# Minibinder substitutions against a bacterial protein E-like domain

The target was a bacterial protein containing a surface-adhesin protein E-like domain. The site spanned several strands, their neighbouring loops and a short helical stretch. Every structure and binding outcome described here was computed, not measured.

Target sequence: MLKYMVPVMFSTLLFCNAAWAEWILVGGTHKYDGYVDVATVGPTGKTVTLWTLKDFKVDRQIPQGTYRSVRIKKQIDCLAHKSRPLQTKYYATQMGKGRPLQSGKGTREWSRVTPGSDGEAELKIACKNV

Starting 64-residue minibinder: MEEYLVIQANGKTYIIPYSLSEEKRQEIIEAIKKADKENGDDDVELEQFTKEELEEELKLLEKQ

Predicted starting complex, target first:
Amino acid sequence: MLKYMVPVMFSTLLFCNAAWAEWILVGGTHKYDGYVDVATVGPTGKTVTLWTLKDFKVDRQIPQGTYRSVRIKKQIDCLAHKSRPLQTKYYATQMGKGRPLQSGKGTREWSRVTPGSDGEAELKIACKNV
Amino acid sequence: MEEYLVIQANGKTYIIPYSLSEEKRQEIIEAIKKADKENGDDDVELEQFTKEELEEELKLLEKQ
């Protein structure tokens, strides 16, 4: 009898290995606060990837429903000063909590990081040691 | 296979075919970013869709 309970306990422990986010405020507009998860900054060859978050002050719409925050995995080319989204995850909650409503796959299209934007603040963090 | 760059900014959606040159696509992206910044915003979102994926998204909007 006791042996059959151990597998359930073991499976529960495996689900407890979720990574924690450390959201640092880096920008925003009158519509949202912008954050970077500094624990996710990772060099990948000549580029750097990181997760960012926009925490909106009002509800927003996509075809799949109403969202309040979005997490975006970005790839940054520090030399070219360009970025592109690799993944987006839309959340009904604030601060990207819980299960996403919808995920997007980003784009292969690089775009210039605009001076004075949240993207520039993100790039400065990502490219600090490059 | 046909692919599209979908750009959302300030409540508007722009659908740009990838058959445009890279130079033209970049000009459009920069123009949208500039207009968005002039409104005090920084909420331009880019996503790439295949033709089939775009048609599926449009069907969801029709059902609402």

Each trial altered the template, meaning the best binder so far, and was compared with it. The starting design was the first template.

## Trial 1

Lys37 to Phe, Asp41 to Phe and Gln48 to Ile together were predicted to be very harmful. No reliable complex was modelled. Lys37 had hydrogen-bonded to target Pro115, Asp41 had formed a salt bridge with target Lys31, and Gln48 had bonded along target Gly106 to Arg108. Hydrophobic replacements probably suited these polar contacts poorly.

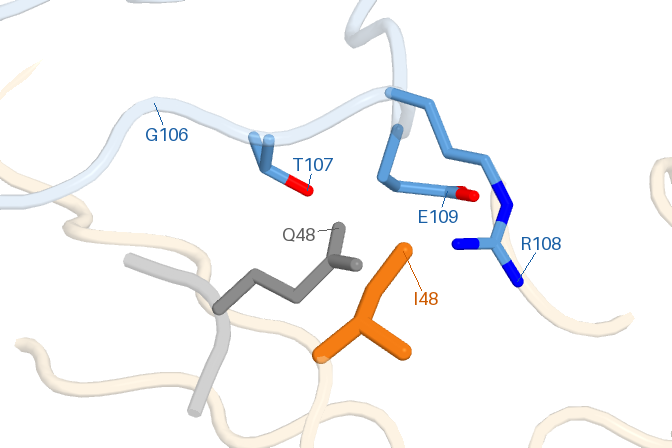
Gln48 to Ile near target Gly106 to Glu109, with the old side chain gray, the new one orange and target residues blue. Throughout, dashed lines are the polar contacts of just the one model drawn; the discussion ignores those that don't recur across predictions.

## Trial 2

Glu56 to Lys, in the second helix, was predicted to be harmless but was not adopted. Neither residue made a lasting target contact, which may explain why the charge reversal was tolerated.

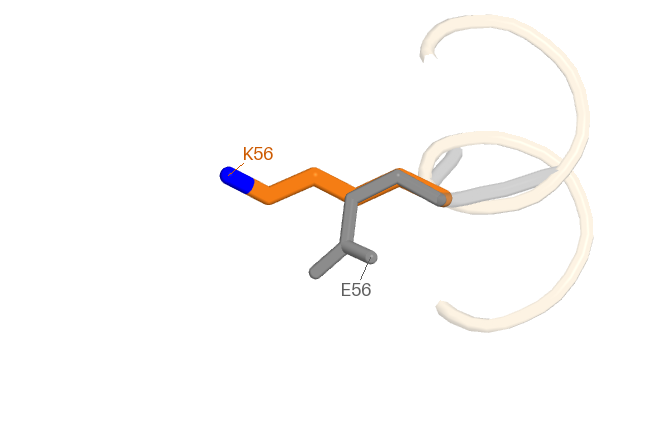
Glu56 to Lys, with no target residue close enough to draw.

## Trial 3

Glu47 to Gln, in the third strand, left predicted binding about the same and was not retained. Glutamate had lain against target Gly104 and Gly106 and bonded to the Lys105 backbone. Glutamine instead hydrogen-bonded to target Tyr90, apparently an even exchange.

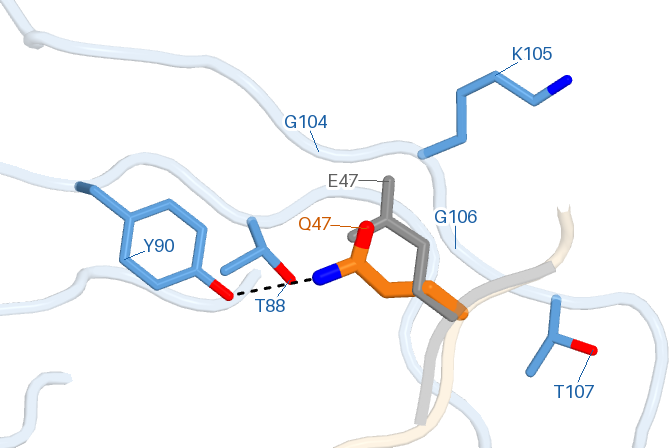
Glu47 to Gln near target Thr88, Tyr90 and Gly104 to Thr107.

## Trial 4

With Lys37 to Arg, Val44 to Thr and Leu46 to Ile, predicted binding was stronger, and this variant became the template. Arg37, in the first helix, rested on target Thr114 instead of bonding to Pro115. Position 44 still lacked a steady contact, and Ile46 touched target Thr107 as leucine had. Branched residues such as isoleucine favor strands, but no substitution could be credited individually.

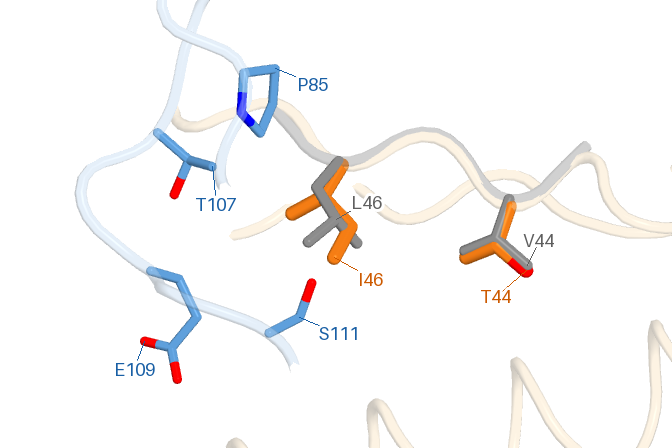
Leu46 to Ile and Val44 to Thr near target Pro85, Thr107, Glu109 and Ser111.

## Trial 5

Glu3 to Gly with Gln48 to Tyr underperformed greatly in silico. The model gave no dependable placement. Glycine removed the first strand's salt bridge to target Arg108, while bulky tyrosine may have disturbed the backbone pairing between binder position 48 and target Gly106.

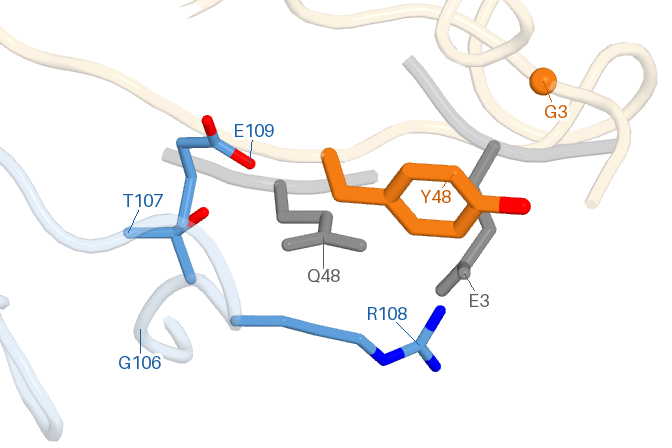
Gln48 to Tyr and Glu3 to Gly near target Gly106 to Glu109.

## Trial 6

Ala35 to Leu, in the first helix, was about equal by the score and was set aside. Neither side chain engaged the target steadily, so the added bulk apparently mattered little.

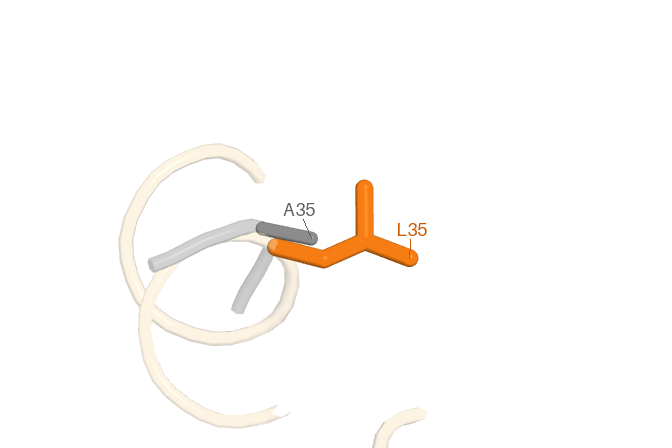
Ala35 to Leu, with no target residue within drawing range.

## Trial 7

Leu61 to Ile was predicted to be harmless, and the template stood. Both residues sat against target Pro63, suggesting that its nonpolar ring accepted either shape from the second helix.

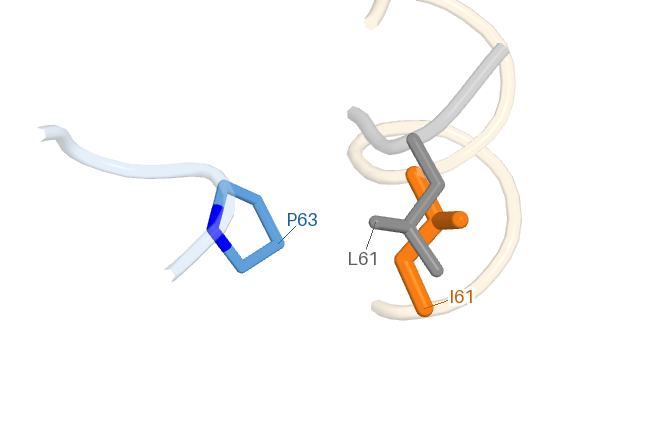
Leu61 to Ile beside target Pro63.

## Trial 8

Predicted binding was much weaker with Glu47 to Pro, Phe49 to Leu and Leu60 to Tyr. Glu47 and Phe49 had contacted target Lys105, and Leu60 target Pro63, but the variant had no trustworthy bound structure. Proline lacks a backbone NH and may have distorted the third strand, though it was not tested alone.

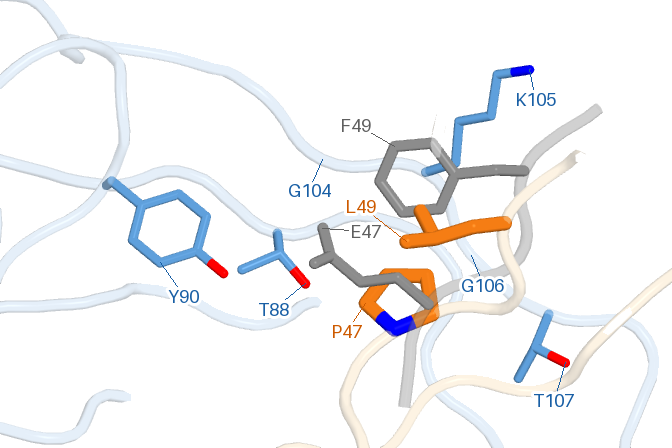
Glu47 to Pro and Phe49 to Leu near target Thr88, Tyr90 and Gly104 to Thr107.

## Trial 9

Glu22 to Asp, Gln26 to Ile and Ile46 to Tyr made a design far inferior by the score. Its placement was uncertain. Glu22 had held no steady contact, but Gln26 had hydrogen-bonded to target Glu109 and the Trp110 backbone, which an isoleucine side chain cannot do. Tyrosine may also have crowded target Thr107.

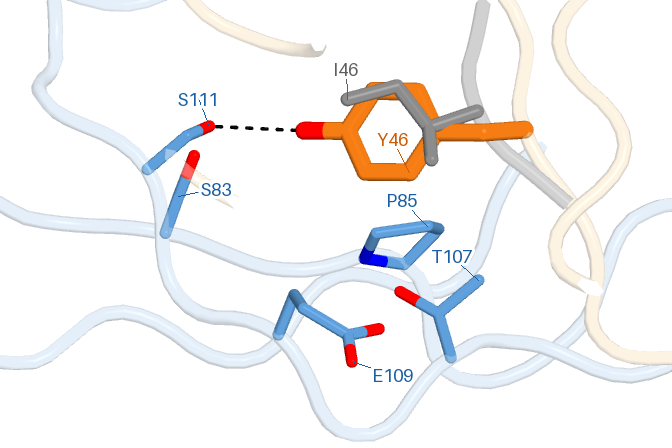
Ile46 to Tyr near target Pro85, Thr107 and Glu109.

## Trial 10

Glu45 to Ile, in the third strand, was predicted to be helpful and was carried forward. Glutamate had only grazed target Lys54, Tyr67, Val70 and Tyr90, whereas isoleucine settled against Val70. This largely hydrophobic patch probably preferred a nonpolar partner. Binder Gln8 also gained a hydrogen bond to target Tyr90.

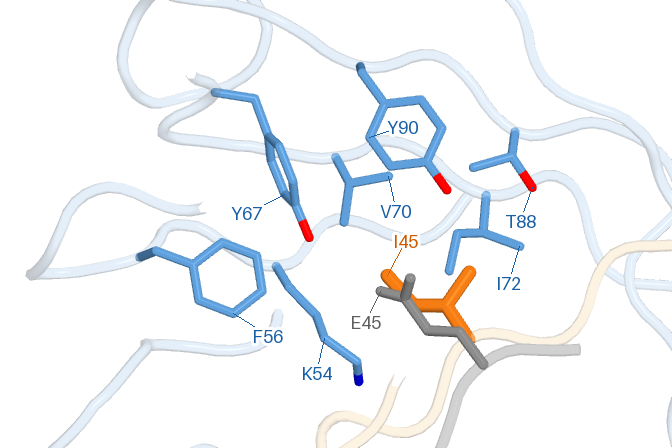
Glu45 to Ile near target Lys54, Tyr67, Val70 and Tyr90.

## Trial 11

Asp43 to Phe, in the loop before the third strand, made predicted binding much weaker. Phenylalanine kept contact with target Tyr32 and reached Lys54, Phe56 and Val70, but gave up the salt bridge to Arg60. Binder Asp41 and Asp42 also lost hydrogen bonds. The extra packing apparently could not replace this polar network.

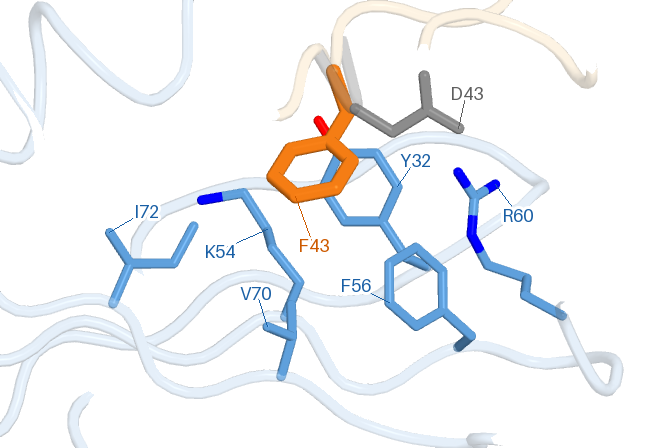
Asp43 to Phe among target Tyr32, Lys54, Phe56, Arg60 and Val70.

## Trial 12

Arg25 to Phe, Gln26 to Leu and Asp42 to Asn were jointly predicted to be very harmful. No credible complex emerged. The first two removed a salt bridge and a hydrogen bond to target Glu109, plausibly leaving its charge poorly satisfied. Asp42 had bonded to the target Asp118 backbone despite their like charges.

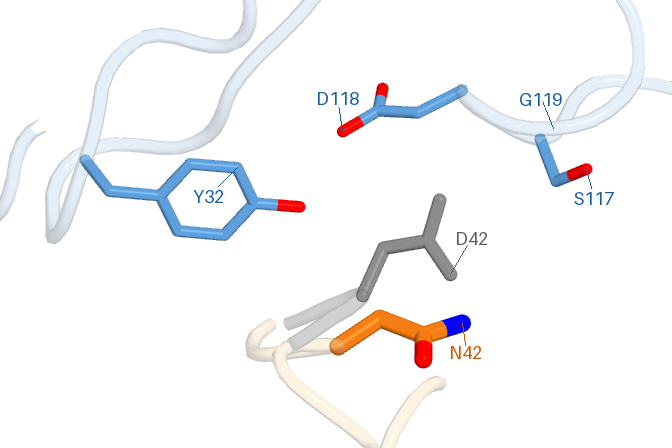
Asp42 to Asn, overlaid on the template's pose, near target Tyr32 and Ser117 to Gly119.

## Trial 13

Ala35 to Leu combined with Glu56 to Lys outperformed the template in silico and replaced it. Each had been neutral alone on an earlier template, and neither touched the target steadily here, so their contacts did not explain the gain. Elsewhere, binder Gln8 gained a hydrogen bond to target Tyr67, and binder Glu47 one to target Thr88.

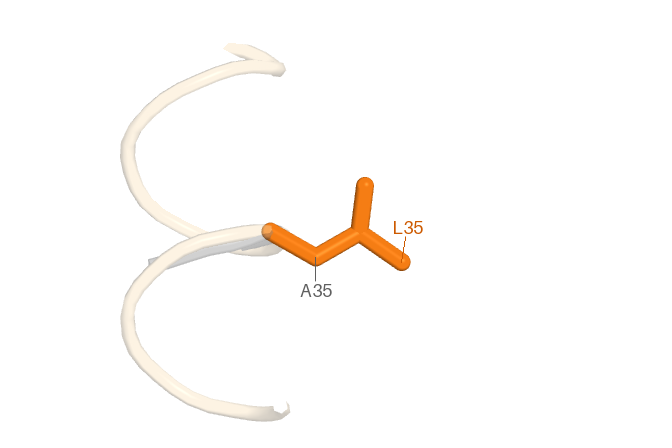
Ala35 to Leu, with no target residue near enough to show.

## Trial 14

The pairing of Lys33 to Pro and Asp42 to Asn was far inferior by the score. Proline lost lysine's bond to the target Arg112 backbone and may have disrupted the first helix. Asn42 kept its backbone bonds to target Tyr32 and Lys54, but lost the bond to Asp118 along with the charge repulsion. Their separate effects remained unresolved.

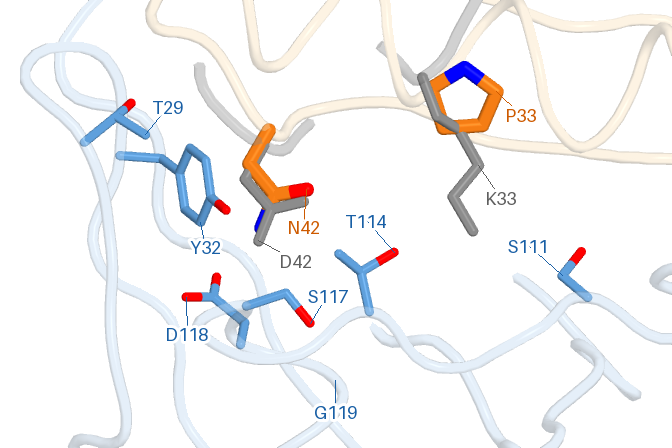
Asp42 to Asn and Lys33 to Pro near target Tyr32, Ser111, Thr114 and Asp118.

## Trial 15

Glu3 to Ile, Gly40 to Glu and Leu61 to Lys weakened predicted binding greatly. Glu40 gained a hydrogen bond to target His30, but Ile3 could not bridge to target Arg108, and Lys61 left target Pro63. Binder Gln8 also lost both tyrosine bonds. These losses probably outweighed the new contacts.

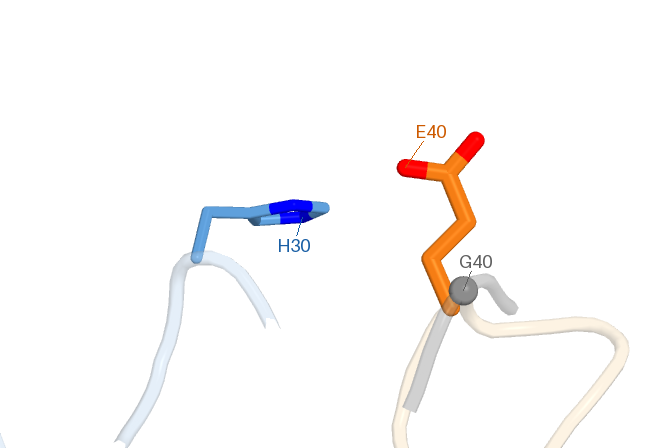
Gly40 to Glu beside target His30.

## Trial 16

Leu5 to Tyr, in the first strand, underperformed in silico. Tyrosine kept leucine's contact with target Glu109, added a hydrogen bond to it and reached target Thr107. However, binder Arg25, Ile29 and Ile46 lost their packing against these residues, suggesting that the larger ring displaced its neighbours.

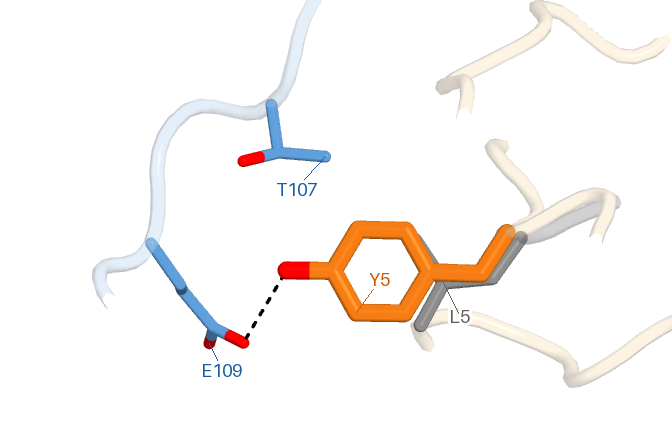
Leu5 to Tyr beside target Thr107 and Glu109.

## Trial 17

Gln8 to Tyr with Ile46 to Ala gave weaker predicted binding. Tyr8 lay against target Ile62, Pro63 and Tyr90 but lost glutamine's hydrogen bonds to Tyr67 and Tyr90. Ala46 only brushed target Thr107, where isoleucine had packed. Either loss could have been responsible.

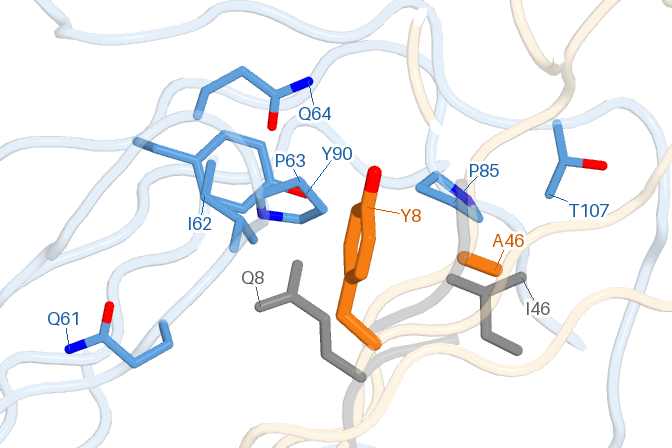
Gln8 to Tyr and Ile46 to Ala near target Ile62, Pro63, Tyr90 and Thr107.

## Final design and target preferences

The best design came from trial 13 and carried Leu35, Arg37, Thr44, Ile45, Ile46 and Lys56. It was far superior to the start by the score, with a confidently modelled interface.

Final sequence: MEEYLVIQANGKTYIIPYSLSEEKRQEIIEAIKKLDRENGDDDTIIEQFTKEELEKELKLLEKQ

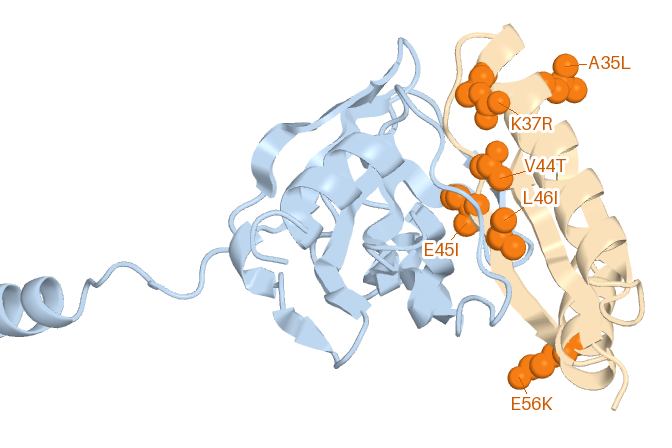
The final complex, with the target pale blue, the binder pale orange and side chains differing from the start as orange spheres.

The predictions favored a third strand with nonpolar Ile45 against the target's Val70/Tyr90 patch, medium-sized Ile46 on target Thr107, and Gln48 bonding along target Gly106 to Arg108. Binder position 47 accepted glutamate or glutamine, and position 61 accepted leucine or isoleucine against target Pro63.

Around this strand, the favored design kept complementary polar groups. Binder Glu3, Asp41 and Asp43 paired with target Arg108, Lys31 and Arg60, respectively. Binder Arg25 and Gln26 met target Glu109, and binder Gln8 bonded to target Tyr67 and Tyr90. Of these, only Asp43 was substituted alone.

The predictions disfavored phenylalanine at binder position 43 and tyrosine at position 5, even though both added contacts. Combinations that put proline into a helix or strand, or replaced hydrogen-bonding side chains with hydrophobic ones, also fared poorly. Added hydrophobicity was most clearly favored where it replaced a barely engaged charge beside a nonpolar patch.